The target is chorismate mutase from the Terrabacteria group.

Target sequence: MKVLAVRGATTVNQNSIEEILNETKVLIENIIKENDILEADIISMVFTMTSDLDAVYPSVAVRDLLNICDTPLLNFEEKYIQGSLRKCIRVMVNINSEKSKSEIKHIYLNNAKSLRPDIVE

Starting nanobody, numbered sequentially along the chain: QLQLVESGGGLVQAGGSLRLSCTASGSSDALGWFRQGPGKEREFVASIRLSSGKTYYADSVKGRFTISRDNAKNTLYLQMNSLKSEDTAVYYCAARYLIGGEYHALHWGKGTRVTVSS

Predicted complex (target, then binder):
């Protein structure tokens, strides 16, 4: 058993509570499913959001939509870098795992697929 | 110093074809094409990983656009077929770097305008 990190990203079309929470839920569900993660093995989640997203914290979806209540969560704003992907939510999920680093599946959804087109499909 | 110079943009009828070129000097992990349509955010179109030559496409252009590279000329190409009015945009060549597990487009050309008329 060792500590590994799972990376994920997604985008929304609008800066709205509904889209941010729903897309964050989908992102976390995919991370959990694709990596066979047990809730008890989740150590922490750190979210980032681009500065054009301010309607709600993405981590609210973790407690309110997924009922994951015992995991430490943080939300950060990303510094804007010219030309970077907009309306983007990223996450790093730290887990206890028996997997190797190479077996971890990082999850990129919606327009964030452009960040790792090599691992999508 | 990395330099990216696009060419080949222009006016084309719907259903037509156009080939964009980008002369790319310097080193990167991948080269790609992005586009920005009227009133829209800049979006990914296609990329080629330089180490393997493997290509990747946005869903909206799969089957119509082909990215390729001539290593001898350090030139990136985008062959655009079956063009639609939705393809109207400024097209940018970009150098992409794998940093922190993600490809980042850190150097951009000035862009070349493509207009698809009906």
């Amino acid at each position: 058993m060792k500590v590994l990190a799972v990376r994920g990203a997604t985008t929304v079309n609008q800066n709205s509570i509904e889209e941010i929470l729903n897309e964050t839920k989908v992102l976390i569900e995919n991370i959990i499913k694709e990596n066979d993660i047990l809730e008890a093995d989740i150590i922490s989640m750190v979210f980032t959001m681009t500065s054009d997203l301010d309607a709600v914290y993405p981590s609210v979806a973790v407690r309110d939509l997924l009922n994951i209540c015992d995991t430490p969560l943080l939300n950060f704003e990303e510094k804007y870098i010219q030309g970077s992907l907009r309306k983007c939510i990223r996450v790093m999920v730290n887990i206890n795992s028996e997997k190797s680093k190479s077996e971890i599946k990082h999850i990129y959804l919606n327009n964030a697929k452009s960040l790792r087109p090599d691992i999508v499909e | 110093q990395l330099q990216l110079v696009e060419s080949g943009g222009g006016l084309v009828q719907a259903g037509g074809s156009l080939r964009l070129s980008c002369t790319a000097s310097g080193s990167s992990d991948a080269l790609g094409w992005f586009r920005q349509g009227p009133g829209k955010e800049r979006e990914f179109v296609a990329s080629i990983r330089l180490s393997s030559g493997k290509t990747y496409y946005a869903d909206s252009v799969k089957g119509r656009f082909t990215i390729s590279r001539d290593n001898a000329k350090n030139t990136l190409y985008l062959q655009m077929n079956s063009l639609k009015s939705e393809d109207t945009a400024v097209y940018y060549c970009a150098a992409r770097y794998l940093i922190g597990g993600e490809y980042h487009a850190l150097h951009w050309g000035k862009g070349t305008r493509v207009t698809v008329s009906s």

All structures and binding outcomes described here are computed predictions, and none has been checked by experiment.

## Round 1: positions 98, 102 and 103

The nanobody receives tryptophan in place of Leu98, aspartate in place of Glu102 and leucine in place of Tyr103, and it ranks worse than the starting design. These mutations add a bulky ring, shorten an acid and remove a phenol. Neither design can be placed reliably on the target, so no contact explains the difference.

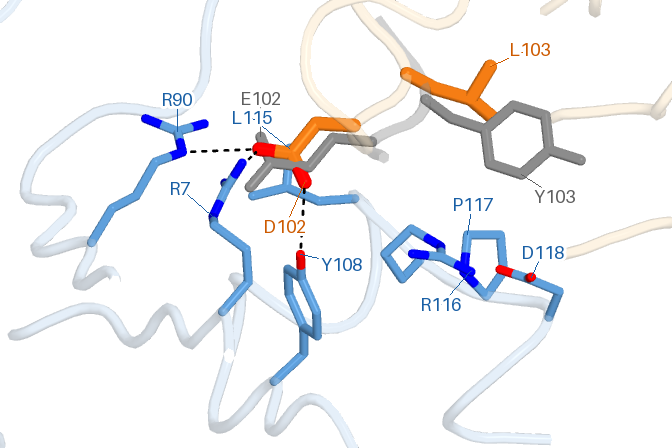
Aspartate in place of Glu102 and leucine in place of Tyr103, with old side chains gray, new ones orange and target residues, including Arg7, Arg90 and Pro117, blue. Throughout, dashed lines are the polar contacts of just the one model drawn; the text counts only contacts that most of the models share.

## Round 2: position 96

Methionine in place of the binder's Arg96 is predicted to be deleterious. The side chain stays long and flexible but loses its positive charge. The binding mode remains uncertain, and the starting design is still the current lead.

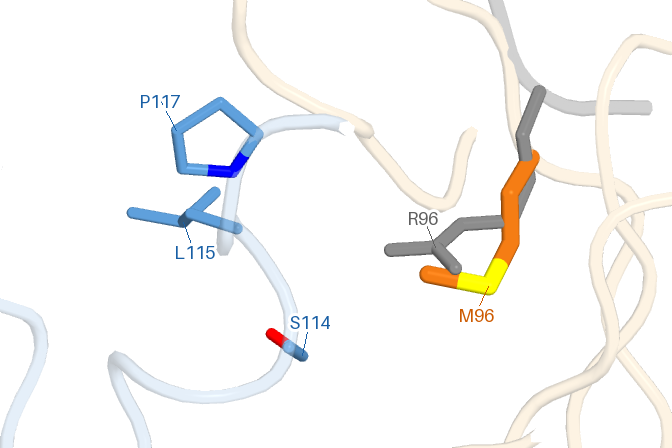
Methionine in place of Arg96, with target Ser114, Leu115 and Pro117.

## Round 3: positions 96, 101 and 102

With tyrosine in place of Arg96, glutamine in place of Gly101 and phenylalanine in place of Glu102, predicted binding is weaker. Aromatic rings replace two of the binder's charges, yet no settled interface appears, and the effects of the three mutations cannot be separated.

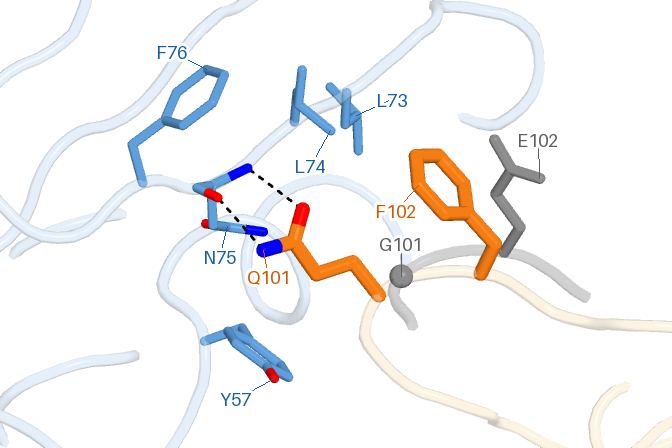
Glutamine in place of Gly101 and phenylalanine in place of Glu102, with target Tyr57, Leu73 and Phe76 and the old binder laid onto the new pose.

## Round 4: positions 56, 98 and 101

A nanobody carrying tryptophan in place of Tyr56, glutamine in place of Leu98 and alanine in place of Gly101 is expected to be a weaker binder. It has a larger ring, a new polar amide and a less flexible backbone, but no dependable orientation in which to judge them.

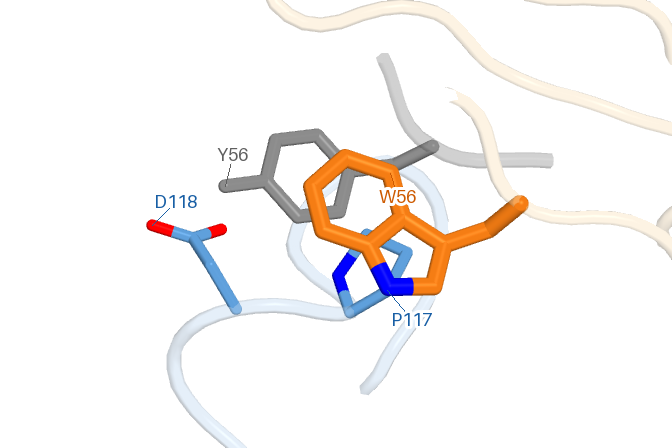
Tryptophan in place of Tyr56, with target Pro117 and Asp118.

## Round 5: positions 96, 101 and 102

Glycine in place of Arg96, serine in place of Gly101 and aspartate in place of Glu102 together rank worse than the current lead. The binder loses a long basic side chain, gains a hydroxyl and holds its acid closer to the backbone. Again, the model is too uncertain to supply a cause.

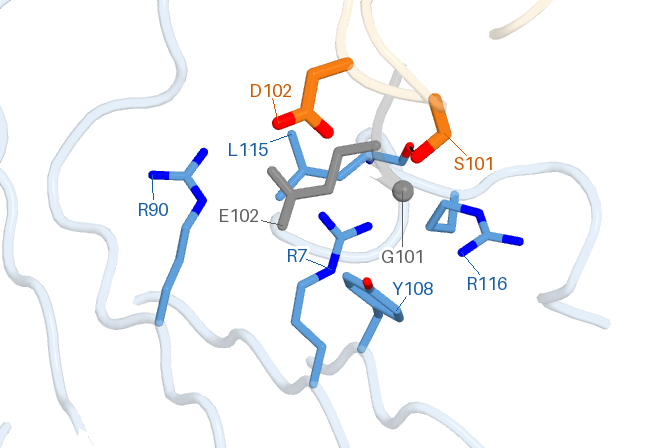
Serine in place of Gly101 and aspartate in place of Glu102, with target Arg7, Arg90 and Arg116.

## Round 6: position 96

With alanine in place of Arg96, the nanobody is predicted to bind worse. As with methionine, removing the charge alone brings no benefit, although there are no trustworthy contacts to show why. The starting design remains the current lead.

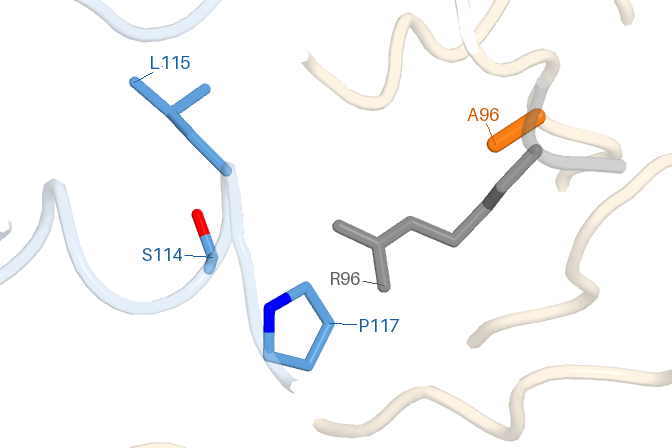
Alanine in place of Arg96, with target Ser114, Leu115 and Pro117.

## Round 7: position 101

Glutamine in place of Gly101, on its own, is predicted to be beneficial. The nanobody now takes up a defined position on the target. Its Gln101 rests against target Arg7 and His106 and hydrogen-bonds to target Arg116, while its backbone bonds to target Tyr108.

Glutamine offers reach and a neutral amide, which plausibly suit a surface rich in arginine. The same mutation was present in round 3, so the accompanying changes at 96 and 102 appear to have masked its value. This variant becomes the current lead.

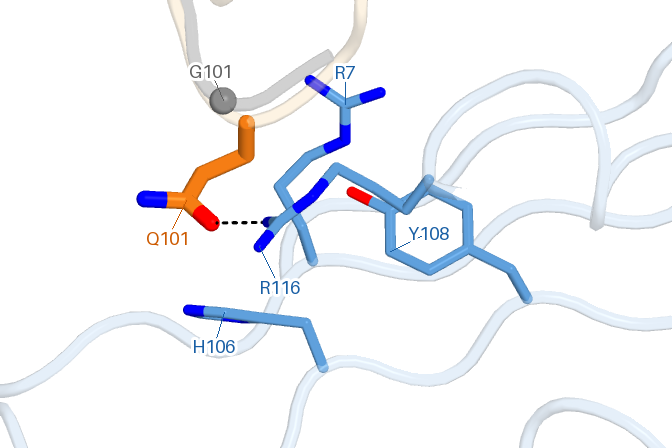
Glutamine in place of Gly101, with target Arg7, His106, Tyr108 and Arg116.

## Round 8: positions 96, 101 and 106

Phenylalanine in place of Arg96, glycine in place of Gln101 and isoleucine in place of Leu106 make predicted binding far weaker. The defined binding mode disappears. In the current lead, binder Arg96 hydrogen-bonds to the backbone of target Ser114, whereas binder Leu106 has no lasting contact. Undoing the glutamine mutation is a likely contributor, though it is not isolated here.

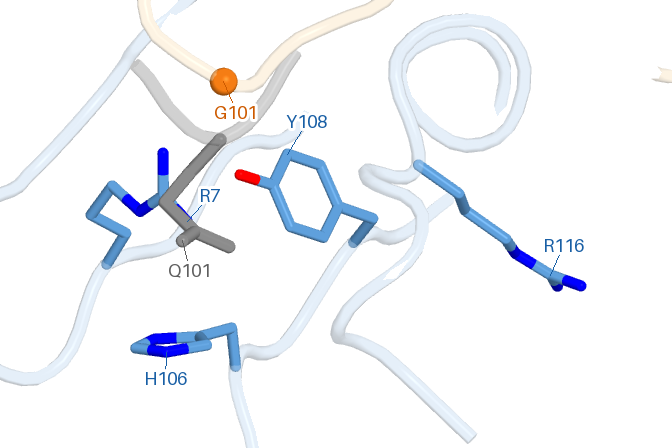
Glycine in place of Gln101, with target Arg7, His106, Tyr108 and Arg116.

## Round 9: position 102

Leucine in place of Glu102 is predicted to be strongly deleterious. The binder's glutamate forms salt bridges with target Arg7 and Arg90 and lies against target Arg90 and Leu115. Leucine could supply nonpolar contact but cannot pair with either charge, and the variant has no reliable placement. This suggests that the carboxylate anchors the loop.

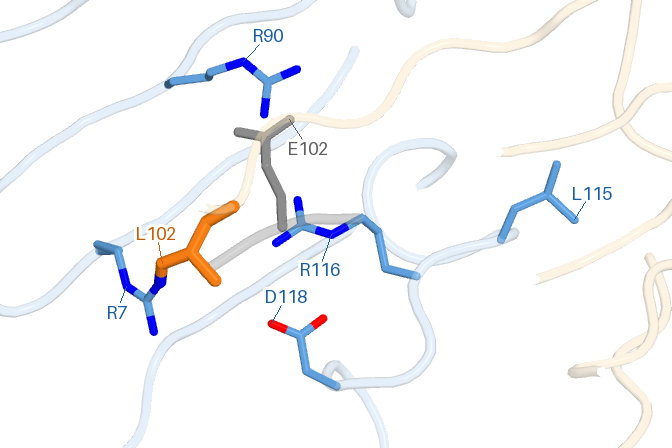
Leucine in place of Glu102, with target Arg7, Arg90 and Leu115.

## Round 10: positions 49, 103 and 106

The variant with leucine in place of Arg49, methionine in place of Tyr103 and tyrosine in place of Leu106 is expected to be a much stronger binder. Position 49 gives up a salt bridge to target Asp118 and instead fits against target Pro117 and Asp118. Binder Met103 keeps the backbone-to-backbone hydrogen bond with target Leu115, and its packing shifts from target Pro117 to that leucine. Binder Tyr106, like its predecessor, makes no persistent contact. Elsewhere, binder Lys54 gains a hydrogen bond to the backbone of target Pro117.

Covering the nonpolar proline ring with leucine may be worth more than the lost ion pair, but the gain belongs to the set. All three mutations enter the current lead.

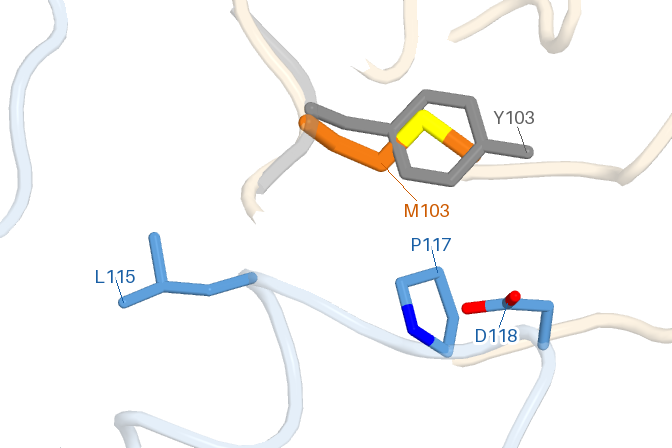
Methionine in place of Tyr103, with target Leu115, Pro117 and Asp118.

## Round 11: position 98

Methionine in place of Leu98 ranks far worse. The binder's leucine leans on target Arg116, whereas with methionine the complex is no longer modelled with confidence. Both side chains are hydrophobic, so the difference may lie in leucine's compact, branched shape.

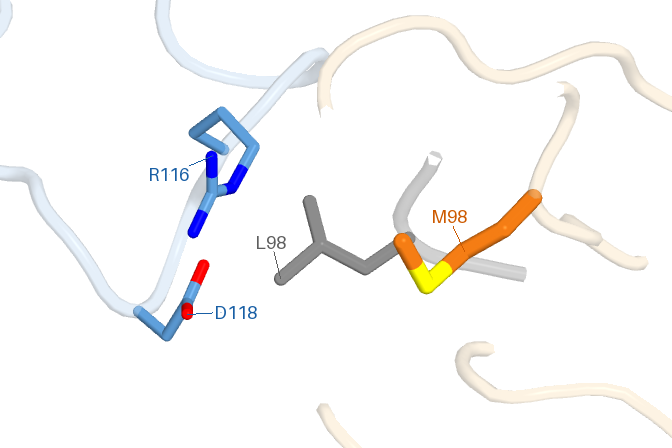
Methionine in place of Leu98, with target Arg116 and Asp118.

## Round 12: position 100

With tyrosine in place of Gly100, the nanobody is predicted to bind much worse. The backbone hydrogen bond to target Arg7 survives, and the ring finds no partner. Binder Gln101 gains a hydrogen bond to target His106, while binder Arg42 loses contact with target Gly83. These small shifts hardly account for so large a decline; the loop may depend on a conformation that glycine adopts more easily.

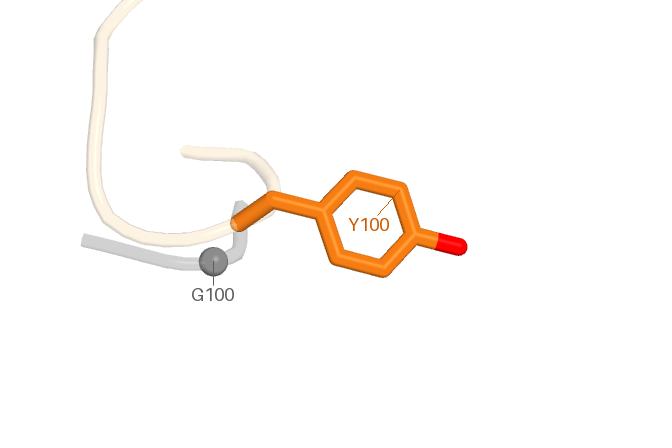
Tyrosine in place of Gly100, with no target residue near enough to be drawn.

## Round 13: positions 96, 101 and 106

Predicted binding is far weaker with glutamate in place of Arg96, glycine in place of Gln101 and glutamine in place of Tyr106. The charge reversal at 96 removes the hydrogen bond to the backbone of target Ser114. Binder Gly101 bonds to target Arg116 through its backbone but lacks the glutamine's contacts with target Arg7, His106 and Tyr108. Binder position 106 still has no stable partner.

Binder Glu102 gains packing against target Arg90 and Tyr108, and binder Arg42 parts from target Gly83. The losses seem to outweigh the gains, though no single mutation can be blamed.

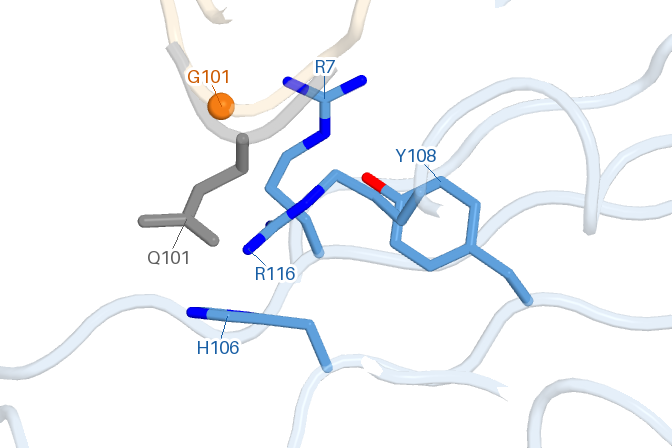
Glycine in place of Gln101, with target Arg7, His106, Tyr108 and Arg116.

## Round 14: positions 47, 54 and 56

The combination of isoleucine in place of Ser47, arginine in place of Lys54 and valine in place of Tyr56 is predicted to be highly deleterious. In the current lead, Ser47 only grazes target Pro117, Lys54 hydrogen-bonds to the backbone of target Pro117 and Val120, and Tyr56 spreads over target Lys113, Ser114 and Pro117. The variant loses its defined placement. Valine is probably too small to cover the same surface as tyrosine, although the other mutations may also contribute.

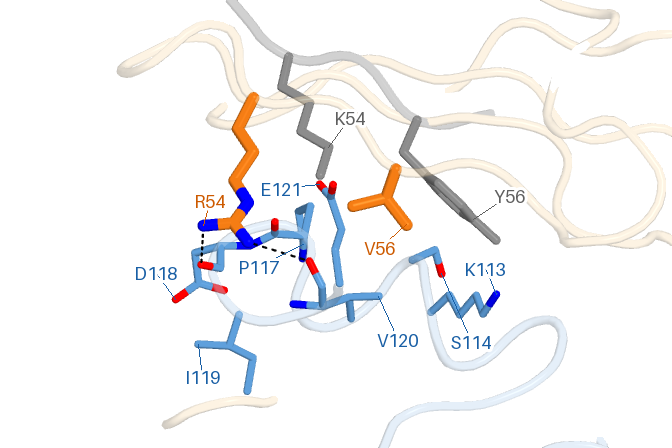
Arginine in place of Lys54 and valine in place of Tyr56, with target Lys113, Ser114, Pro117 and Val120.

## Round 15: position 98

Isoleucine in place of Leu98 is expected to give a much weaker binder. It still meets target Arg116, and the only contact lost is the packing of binder Glu41 against target Arg86, which explains little. Taken with the methionine result, this suggests that position 98 needs leucine's particular shape as well as its hydrophobicity.

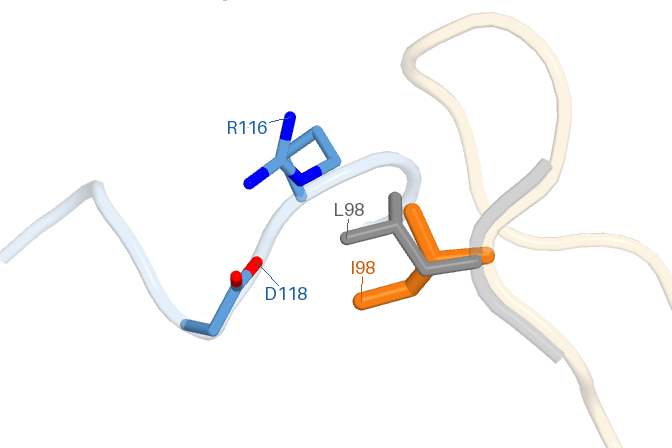
Isoleucine in place of Leu98, with target Arg116 and Asp118.

## Round 16: positions 54, 56 and 100

A design with leucine in place of Lys54, leucine in place of Tyr56 and tryptophan in place of Gly100 ranks far worse. No credible binding mode remains. Leucine cannot donate lysine's side-chain hydrogen bonds to the target backbone or present tyrosine's flat ring, and tryptophan adds bulk where tyrosine was already disfavored in round 12. Any of these could matter, and the design from round 10 remains the current lead.

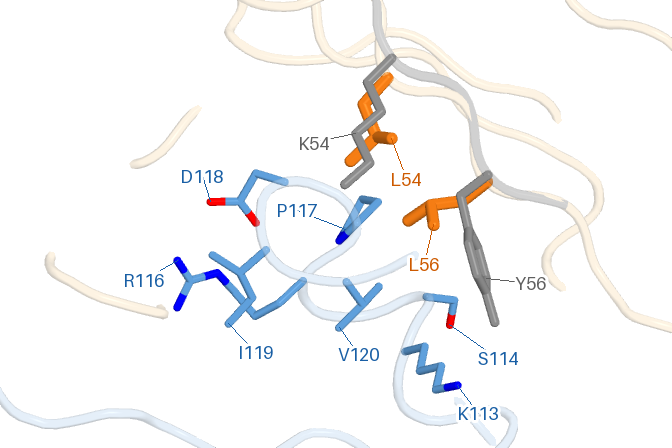
Leucine in place of both Lys54 and Tyr56, with target Lys113, Pro117 and Val120 and the variant laid onto the earlier design's pose.

## Round 17: positions 96, 103 and 105

With isoleucine in place of Arg96, tyrosine in place of Met103 and proline in place of Ala105, the nanobody is predicted to bind better. Its Ile96 gives up the hydrogen bond to target Ser114 and finds no steady replacement. The restored Tyr103 keeps the backbone bond to target Leu115 but lies against target Pro117 and Asp118. Binder Pro105 just brushes target Gly83, where alanine had no lasting contact.

Nearby, binder Glu102 now hydrogen-bonds to and rests against target Tyr108. Binder Gln101 gains a backbone bond to target Arg116 while losing its packing with target Arg7 and His106, and binder Leu98 no longer leans on target Arg116. Proline may stiffen the loop in a useful shape, but its contribution is not isolated. All three mutations are carried forward.

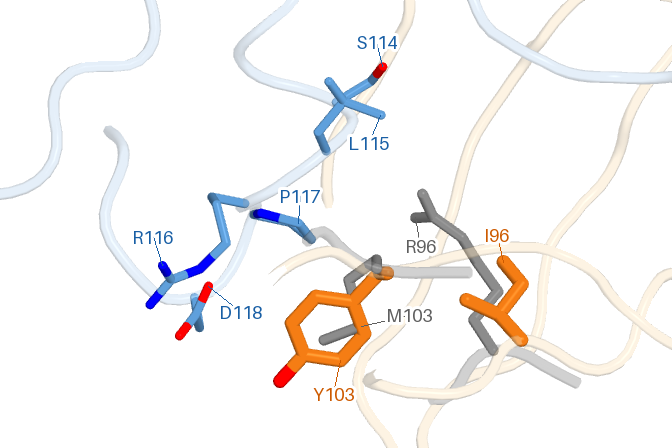
Isoleucine in place of Arg96 and tyrosine in place of Met103, with target Ser114, Leu115, Pro117 and Asp118.

## Round 18: positions 47, 100 and 102

Glutamine in place of Ser47, leucine in place of Gly100 and leucine in place of Glu102 leave predicted binding far weaker. The nanobody no longer settles on the target. Its Ser47 made only a glancing contact with target Pro117, but its Gly100 backbone bonded to target Arg7, and its Glu102 paired with target Arg7 and Arg90. The result agrees with rounds 9 and 12, where removing the acid or enlarging the glycine was costly alone.

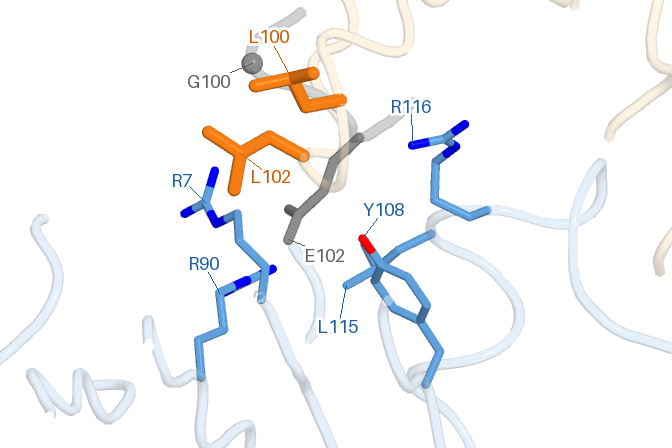
Leucine in place of both Gly100 and Glu102, with target Arg7, Arg90 and Tyr108.

## Round 19: position 49

Threonine in place of Leu49 is predicted to be strongly deleterious. Leucine covers target Pro117 and Asp118, whereas the shorter, more polar threonine scarcely reaches the aspartate. Hydrogen bonds are also lost between the binder's Gln101 backbone and target Arg116, and between binder Glu102 and target Tyr108. New packing of binder Lys54, Leu98 and Gln101 against target Asp118, Arg116 and Arg7, respectively, does not compensate. Position 49 therefore appears to need enough nonpolar reach to meet the proline.

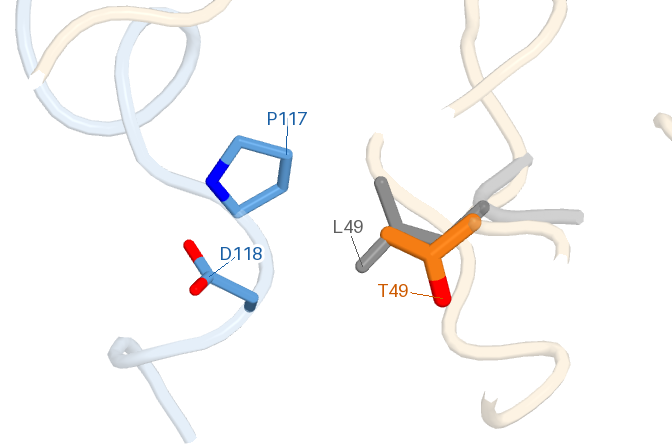
Threonine in place of Leu49, with target Pro117 and Asp118.

## What the predictions favor

The best design is that of round 17, which ranks far better than the starting nanobody and has a moderately confident predicted interface. It differs from the start by Leu49, Ile96, Gln101, Pro105 and Tyr106.

Final sequence: QLQLVESGGGLVQAGGSLRLSCTASGSSDALGWFRQGPGKEREFVASILLSSGKTYYADSVKGRFTISRDNAKNTLYLQMNSLKSEDTAVYYCAAIYLIGQEYHPYHWGKGTRVTVSS

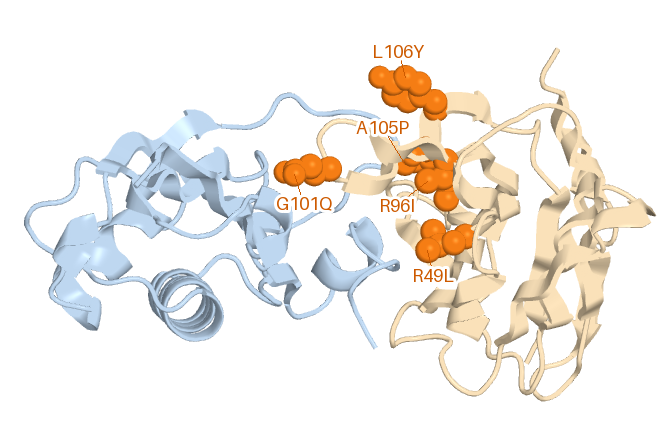
The whole final complex, with the target pale blue, the binder pale orange and side chains that differ from the start as orange spheres.

The predictions favor a binder loop that complements the target's arginines: glutamate at 102 to pair with target Arg7 and Arg90, glutamine at 101, glycine at 100 and leucine at 98. The final contacts only partly explain these preferences, since Gln101 bonds to target Arg116 through its backbone and Leu98 has no steady partner.

They also favor nonpolar and aromatic cover around target Pro117, supplied by binder Leu49, Tyr56 and Tyr103, with binder Lys54 bonding to the backbone of target Asp118 and Val120. Position 103 holds target Leu115 by a backbone bond with either tyrosine or methionine. Binder Glu41, Arg42, Phe44 and Trp108, which were never varied, extend the interface to target Tyr80, Gln82, Gly83, Arg86 and Ser114. Binder Ile96, Pro105 and Tyr106 arrived only in combinations, so their separate value is unknown.

On these predictions, the changes to avoid are removing the acid at 102, adding bulk at 100, returning to glycine at 101, placing a short polar side chain at 49, replacing Lys54 and Tyr56 together, and exchanging Leu98 even for a close relative.